Researcher: The target is a polysaccharide biosynthesis domain-containing protein from Glomeromycetes: MSLPSADELVQLPEIEKQWAVKATHHADIYFKLITSIDGKTLHLTPIDDEIYEDFKKSFPDFAVDVINEDVMKSDEGKISWREWIMKYEKKVNDYNFGTLLRKNASSDYTEENTILVTRMQFFAIEIARNKQGLNSYLVQKK

The starting nanobody, numbered sequentially along its chain, is: DVQLQASGGGSVQAGGSLRLSCVASQNVFRRFAAGWYRQVPGSQRERVALITVRSTHYAGSVEGRFTISRDNAKNSIYLQMNNLKPEDSAVYYCRALASQIYWGQGTQVTVSS

Predicted starting complex, target first:
Amino acid sequence: MSLPSADELVQLPEIEKQWAVKATHHADIYFKLITSIDGKTLHLTPIDDEIYEDFKKSFPDFAVDVINEDVMKSDEGKISWREWIMKYEKKVNDYNFGTLLRKNASSDYTEENTILVTRMQFFAIEIARNKQGLNSYLVQKK
Amino acid sequence: DVQLQASGGGSVQAGGSLRLSCVASQNVFRRFAAGWYRQVPGSQRERVALITVRSTHYAGSVEGRFTISRDNAKNSIYLQMNNLKPEDSAVYYCRALASQIYWGQGTQVTVSS
């Protein structure tokens, strides 16, 4: 066991750096994937269909083409997403880890078009984008 | 697109009760989260109470005195306000989340000593 409290406090900035590096690396890999293979044919998890149906039922009015950050970051929104995400604690590895999402599905991973979300939020939104064909244009751009 | 109508405000003596209502033009309250906010002139709107599909949440200053509830059949949320205090005087606004955040027009609550 590491020095529990002291090590945890000292490691907080390093943990944030490690997450940022992992999130950037994941975004690079994911973007290469959706530019190479049509998103409609991709499976991001073993349970994509379950996630997609649950997402549509739980957030039927949530726009996936251009993310409304005000809705997502509102007090009500954060609580609703946390409640939804917790359903996957034992079904999806690293379900609540931070990762990067494009705000507008029609644009690339630029600094201005990138937001930090949980892994479950990423899956909910990107599975929906892929199934609805919102990422399919990226294969034609290669 | 979505319209919210808040009502039920009025004047009441300290220690009294009021029940606020907010009716939506569409069925937004059953799907997402909603809440009540209040504002005193010259101040920012502050959160009073929130309701999600699974839970309710309150500002510390109103916890135990106020109760938020939802009636999906009537496309409505409510705020039951008991044991009112002069510092509860404000314009109360409801809001709901859908594709965007929708605000209702306020209803005035005035609590006199």

Modeller: Nothing here is measured; all structures and effects on binding are predictions.

Researcher: The nanobody's T52, in CDR2, rests against target I79 and hydrogen-bonds to E83. Does T52G enhance binding?

Modeller: Yes, predicted binding is enhanced, and this mutant becomes the running best. Glycine only grazes those residues, but binder R31 now meets target S58, while binder A33 gains contact with I79 and a backbone hydrogen bond to S80. Removing the side chain may let CDR1 settle closer.

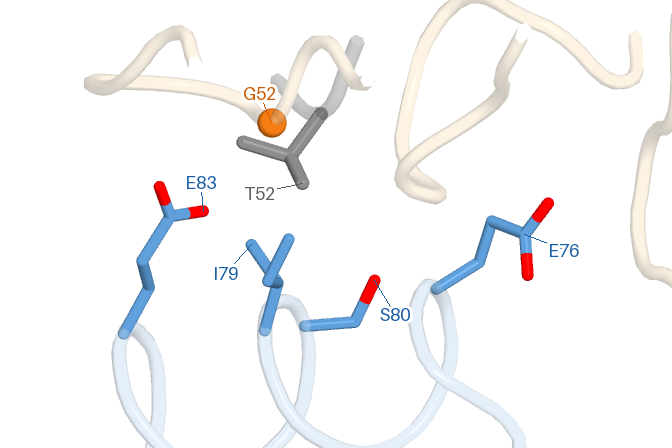
T52G near E76, I79, S80 and E83, with the old side chain gray, the new residue orange and target residues blue. Throughout, dashed lines are the polar contacts of just the one model drawn; the text counts only contacts that most of the models share.

Researcher: L97, in CDR3, lies against target V71 and E76. How does L97I change binding?

Modeller: It boosts predicted binding and is carried forward. Isoleucine keeps both partners, and binder F32 gains contact with target E76. Branching nearer the backbone probably fits this spot better while preserving its hydrophobic character.

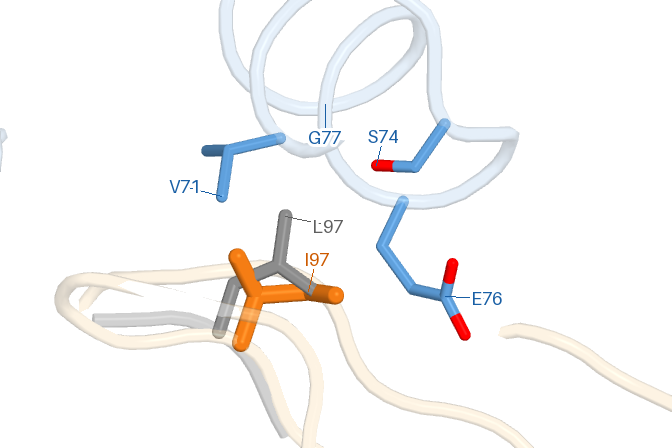
L97I beside target V71, S74, E76 and G77.

Researcher: L50, in CDR2, touches target D75, E76 and I79. Should L50R go into affinity maturation?

Modeller: No, it is predicted to undermine binding severely, so leucine stays. Arginine forms a salt bridge with D75 and still touches I79, but loses E76. The charge pair apparently cannot make up for leucine's nonpolar packing.

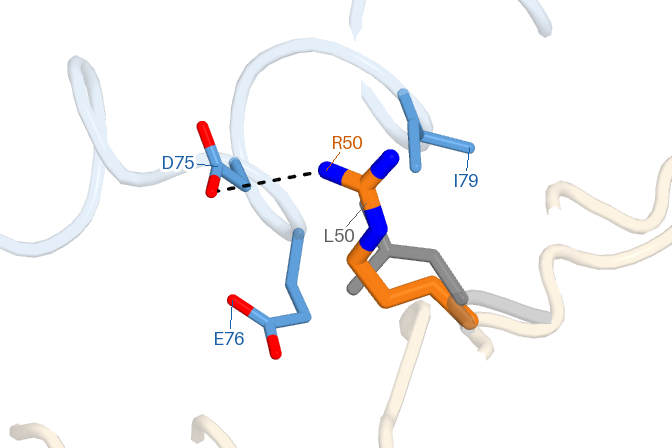
L50R with target D75, E76 and I79.

Researcher: I need a binder at least as good as the running best. Its G52 only brushes target I79 and E83. Does G52Y clear that bar?

Modeller: No, it falls far short in the predictions. No reliable bound arrangement emerges, so there are no contacts to interpret. A bulky ring may obstruct the approach that glycine allows.

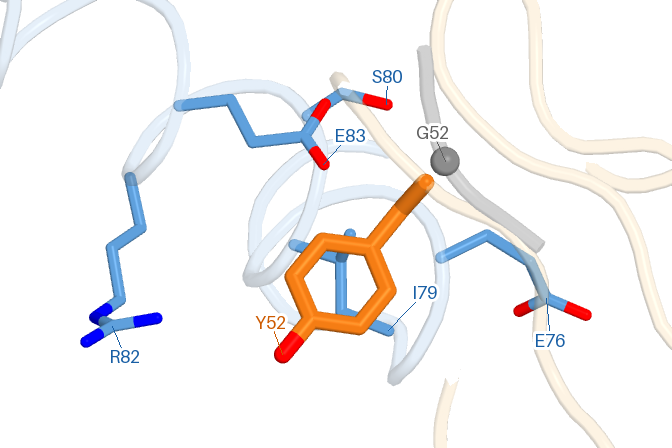
G52Y laid onto the earlier design's pose, near target I79, S80, R82 and E83.

Researcher: F32, in CDR1, contacts target F59, E76, G77 and S80. Is binding enhanced by F32Y?

Modeller: Yes, computed binding improves, and F32Y joins the running best. Tyrosine keeps F59 and trades the other contacts for D61, hydrogen-bonding to both its side chain and its backbone. Elsewhere, binder Y37 gains a hydrogen bond to target D75, and binder R95 and I101 pack against E76 and V71, respectively. The added hydroxyl likely anchors the ring to this target loop.

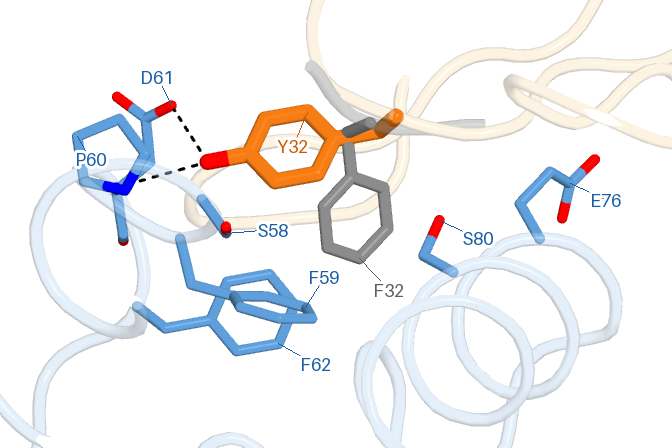
F32Y among target F59, P60, D61, E76 and S80.

Researcher: R54, in CDR2, makes a backbone hydrogen bond to target E83. Briefly, what does R54Y do?

Modeller: It leaves predicted binding about as is, so arginine stays. Tyrosine keeps the bond, which needs no particular side chain, and adds packing against E83 without evident benefit.

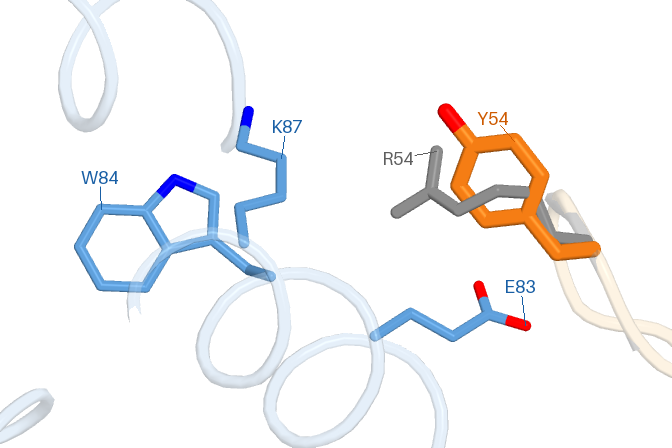
R54Y near target E83, W84 and K87.

Researcher: The binder's I97 sits against target V71 and E76. Does I97Y belong in the maturation round?

Modeller: No, it is expected to weaken binding greatly. Tyrosine keeps those contacts and reaches target G77 and S80, but binder Y32 loses its packing on D61 and its bond to that residue's backbone, and binder Y37 loses its bond to D75. The larger ring seems to unsettle neighbouring interactions.

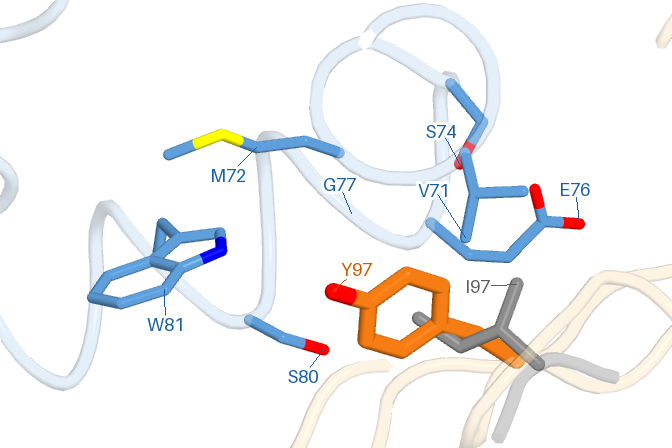
I97Y among target V71, E76, G77 and S80.

Researcher: Does I97K, replacing that same isoleucine against target V71 and E76, at least match the running best?

Modeller: No, its modelled binding falls far short, and isoleucine stays. Lysine touches both residues plus G77, yet binder Y37, A98 and I101 lose their packing on target E76, D61 and D70, respectively. Despite the nearby acids, a long, charged side chain seems a poor fit here.

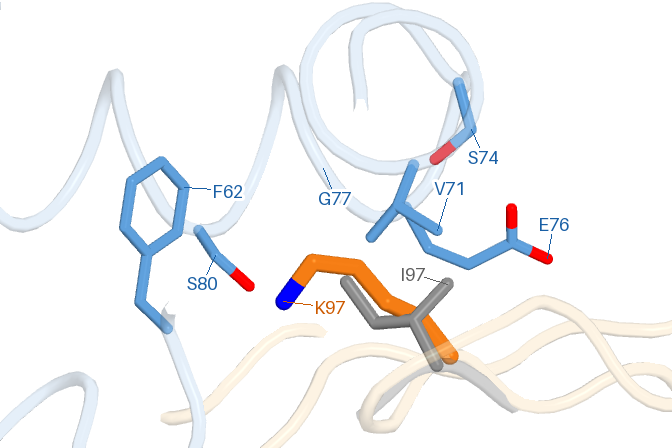
I97K beside target V71, S74, E76 and G77.

Researcher: Back in CDR2, L50 lies across target D75, E76 and I79. Does L50M enhance binding?

Modeller: No, predicted binding is essentially unaltered, and leucine is retained. Methionine touches the same residues. Taken with L50R, this suggests that a flexible side chain is acceptable here if it is nonpolar.

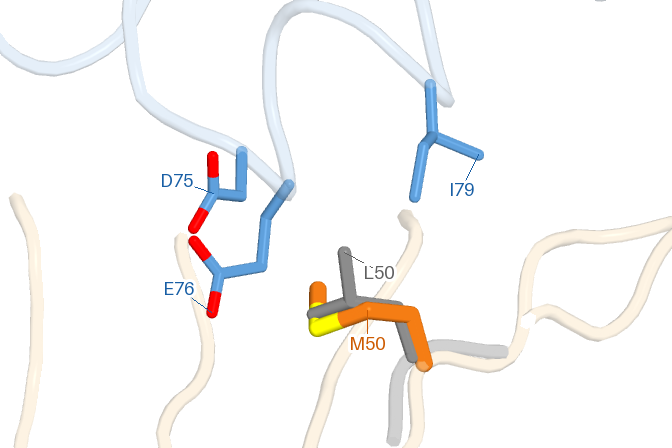
L50M with target D75, E76 and I79.

Researcher: A33, in CDR1, nestles against target E76 and I79 and makes a backbone hydrogen bond to S80. How does A33Y affect binding?

Modeller: It sharply erodes predicted binding and is set aside. The mutant cannot be placed on the target with confidence. Plausibly, the space that holds alanine's methyl group has no room for a ring.

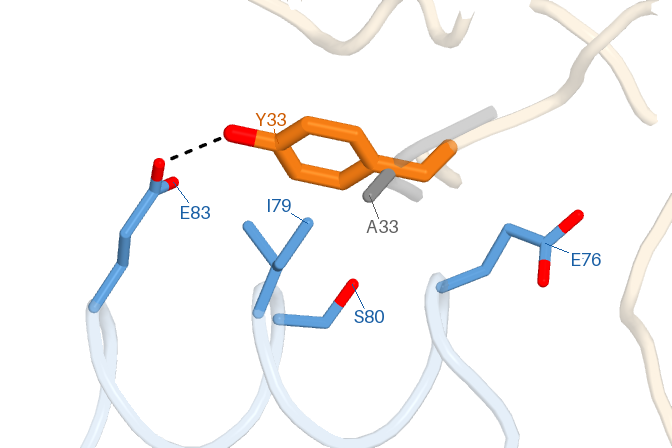
A33Y with target E76, I79, S80 and E83.

Researcher: S55, in CDR2, hydrogen-bonds to target E83 through both backbone and side chain. Should S55R go into maturation?

Modeller: It is optional, as computed binding seems unaffected; the running best keeps serine. Arginine gives up those bonds and hardly reaches E83. The contacts do not explain why that costs so little.

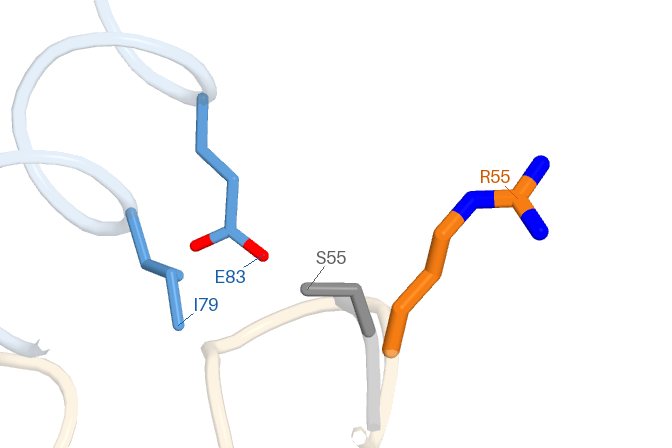
S55R near target I79 and E83.

Researcher: Q100, in CDR3, only skims target N68 and V71. Is Q100S at least as good as the running best?

Modeller: Yes, it is predicted to roughly match it, though it is not adopted. Serine makes equally faint contact, so this side chain probably contributes little.

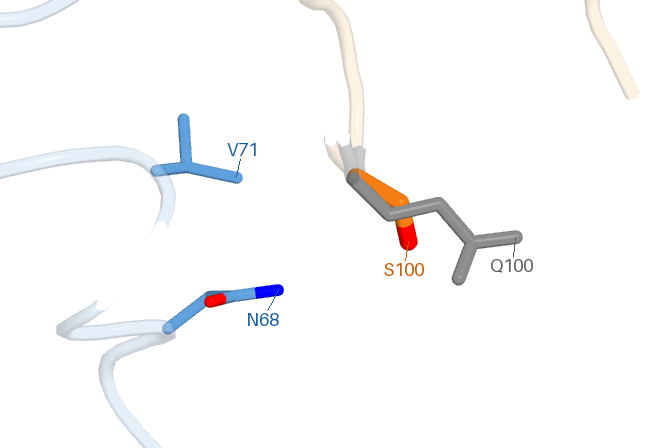
Q100S beside target N68 and V71.

Researcher: V53, in CDR2, has a backbone hydrogen bond to target E83. Is binding enhanced by V53I?

Modeller: No, modelled binding is essentially unchanged, and valine stays. The bond persists, and the extra carbon appears to find nothing new to touch.

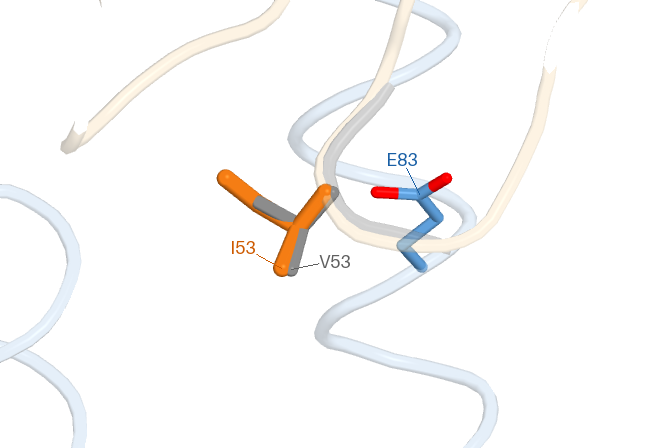
V53I next to target E83.

Researcher: The binder's G52 has only marginal contact with target I79 and E83. What does G52L do to binding?

Modeller: It erodes predicted binding heavily, so glycine remains. As with tyrosine, no dependable complex emerges. Since glycine also outperforms threonine, limited room is the likely explanation.

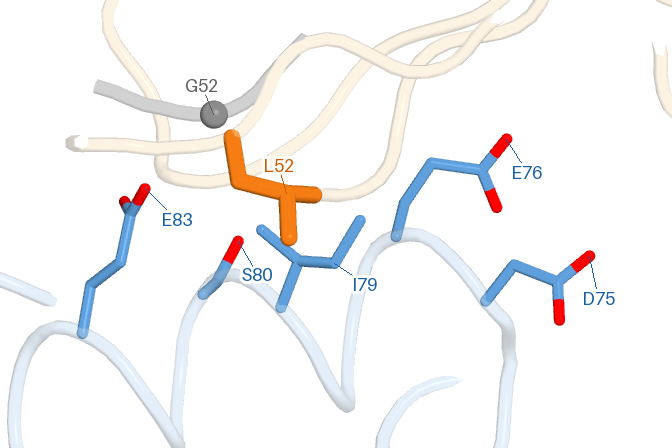
G52L laid onto the earlier design's pose, near target E76, I79, S80 and E83.

Researcher: S99, in CDR3, makes a backbone hydrogen bond to target N68. Should S99R be included in maturation?

Modeller: It is optional: expected binding is about the same, and serine is kept. Arginine preserves the bond but forms no salt bridge, suggesting that the backbone does the work here.

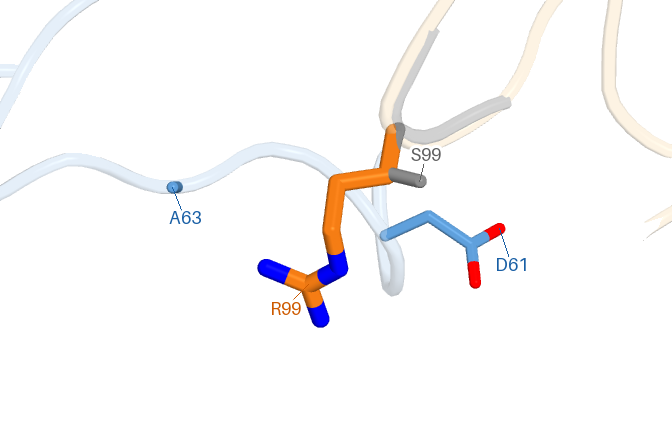
S99R near target D61 and A63.

Researcher: Which design is best overall?

Modeller: The one carrying T52G, L97I and F32Y. It is predicted to bind far better than the start, with a confidently modelled interface. Its sequence is: DVQLQASGGGSVQAGGSLRLSCVASQNVFRRYAAGWYRQVPGSQRERVALIGVRSTHYAGSVEGRFTISRDNAKNSIYLQMNNLKPEDSAVYYCRAIASQIYWGQGTQVTVSS

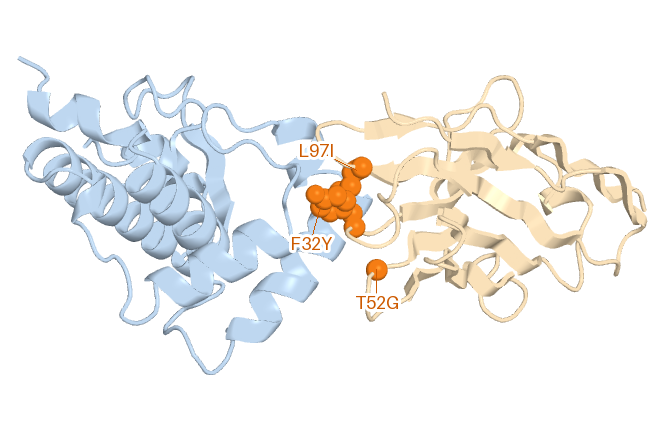
The final complex, with the target pale blue, the binder pale orange and the changes F32Y, T52G and L97I as orange spheres.

Researcher: What does this target want from a binder?

Modeller: The predictions favor a close fit against the target helix bearing D75, E76, I79 and S80. On the binder, that means glycine at 52, a small residue such as alanine at 33, nonpolar leucine or methionine at 50, and isoleucine at 97, against target V71 and E76. They also favor tyrosine at 32, whose ring meets target F59 and whose hydroxyl can bond to D61.

Binder R47 and R95 form salt bridges with target D75 and E76, respectively, and binder Y37 hydrogen-bonds to both, although no mutant tests those positions. Binder positions 53 to 55, facing target E83, and 99 and 100, near N68, tolerate the mutations tried without predicted gain.

The predictions argue against bulk at binder positions 33, 52 and 97, and against replacing the nonpolar residues at 50 or 97 with positive charges, however acidic the surrounding surface looks.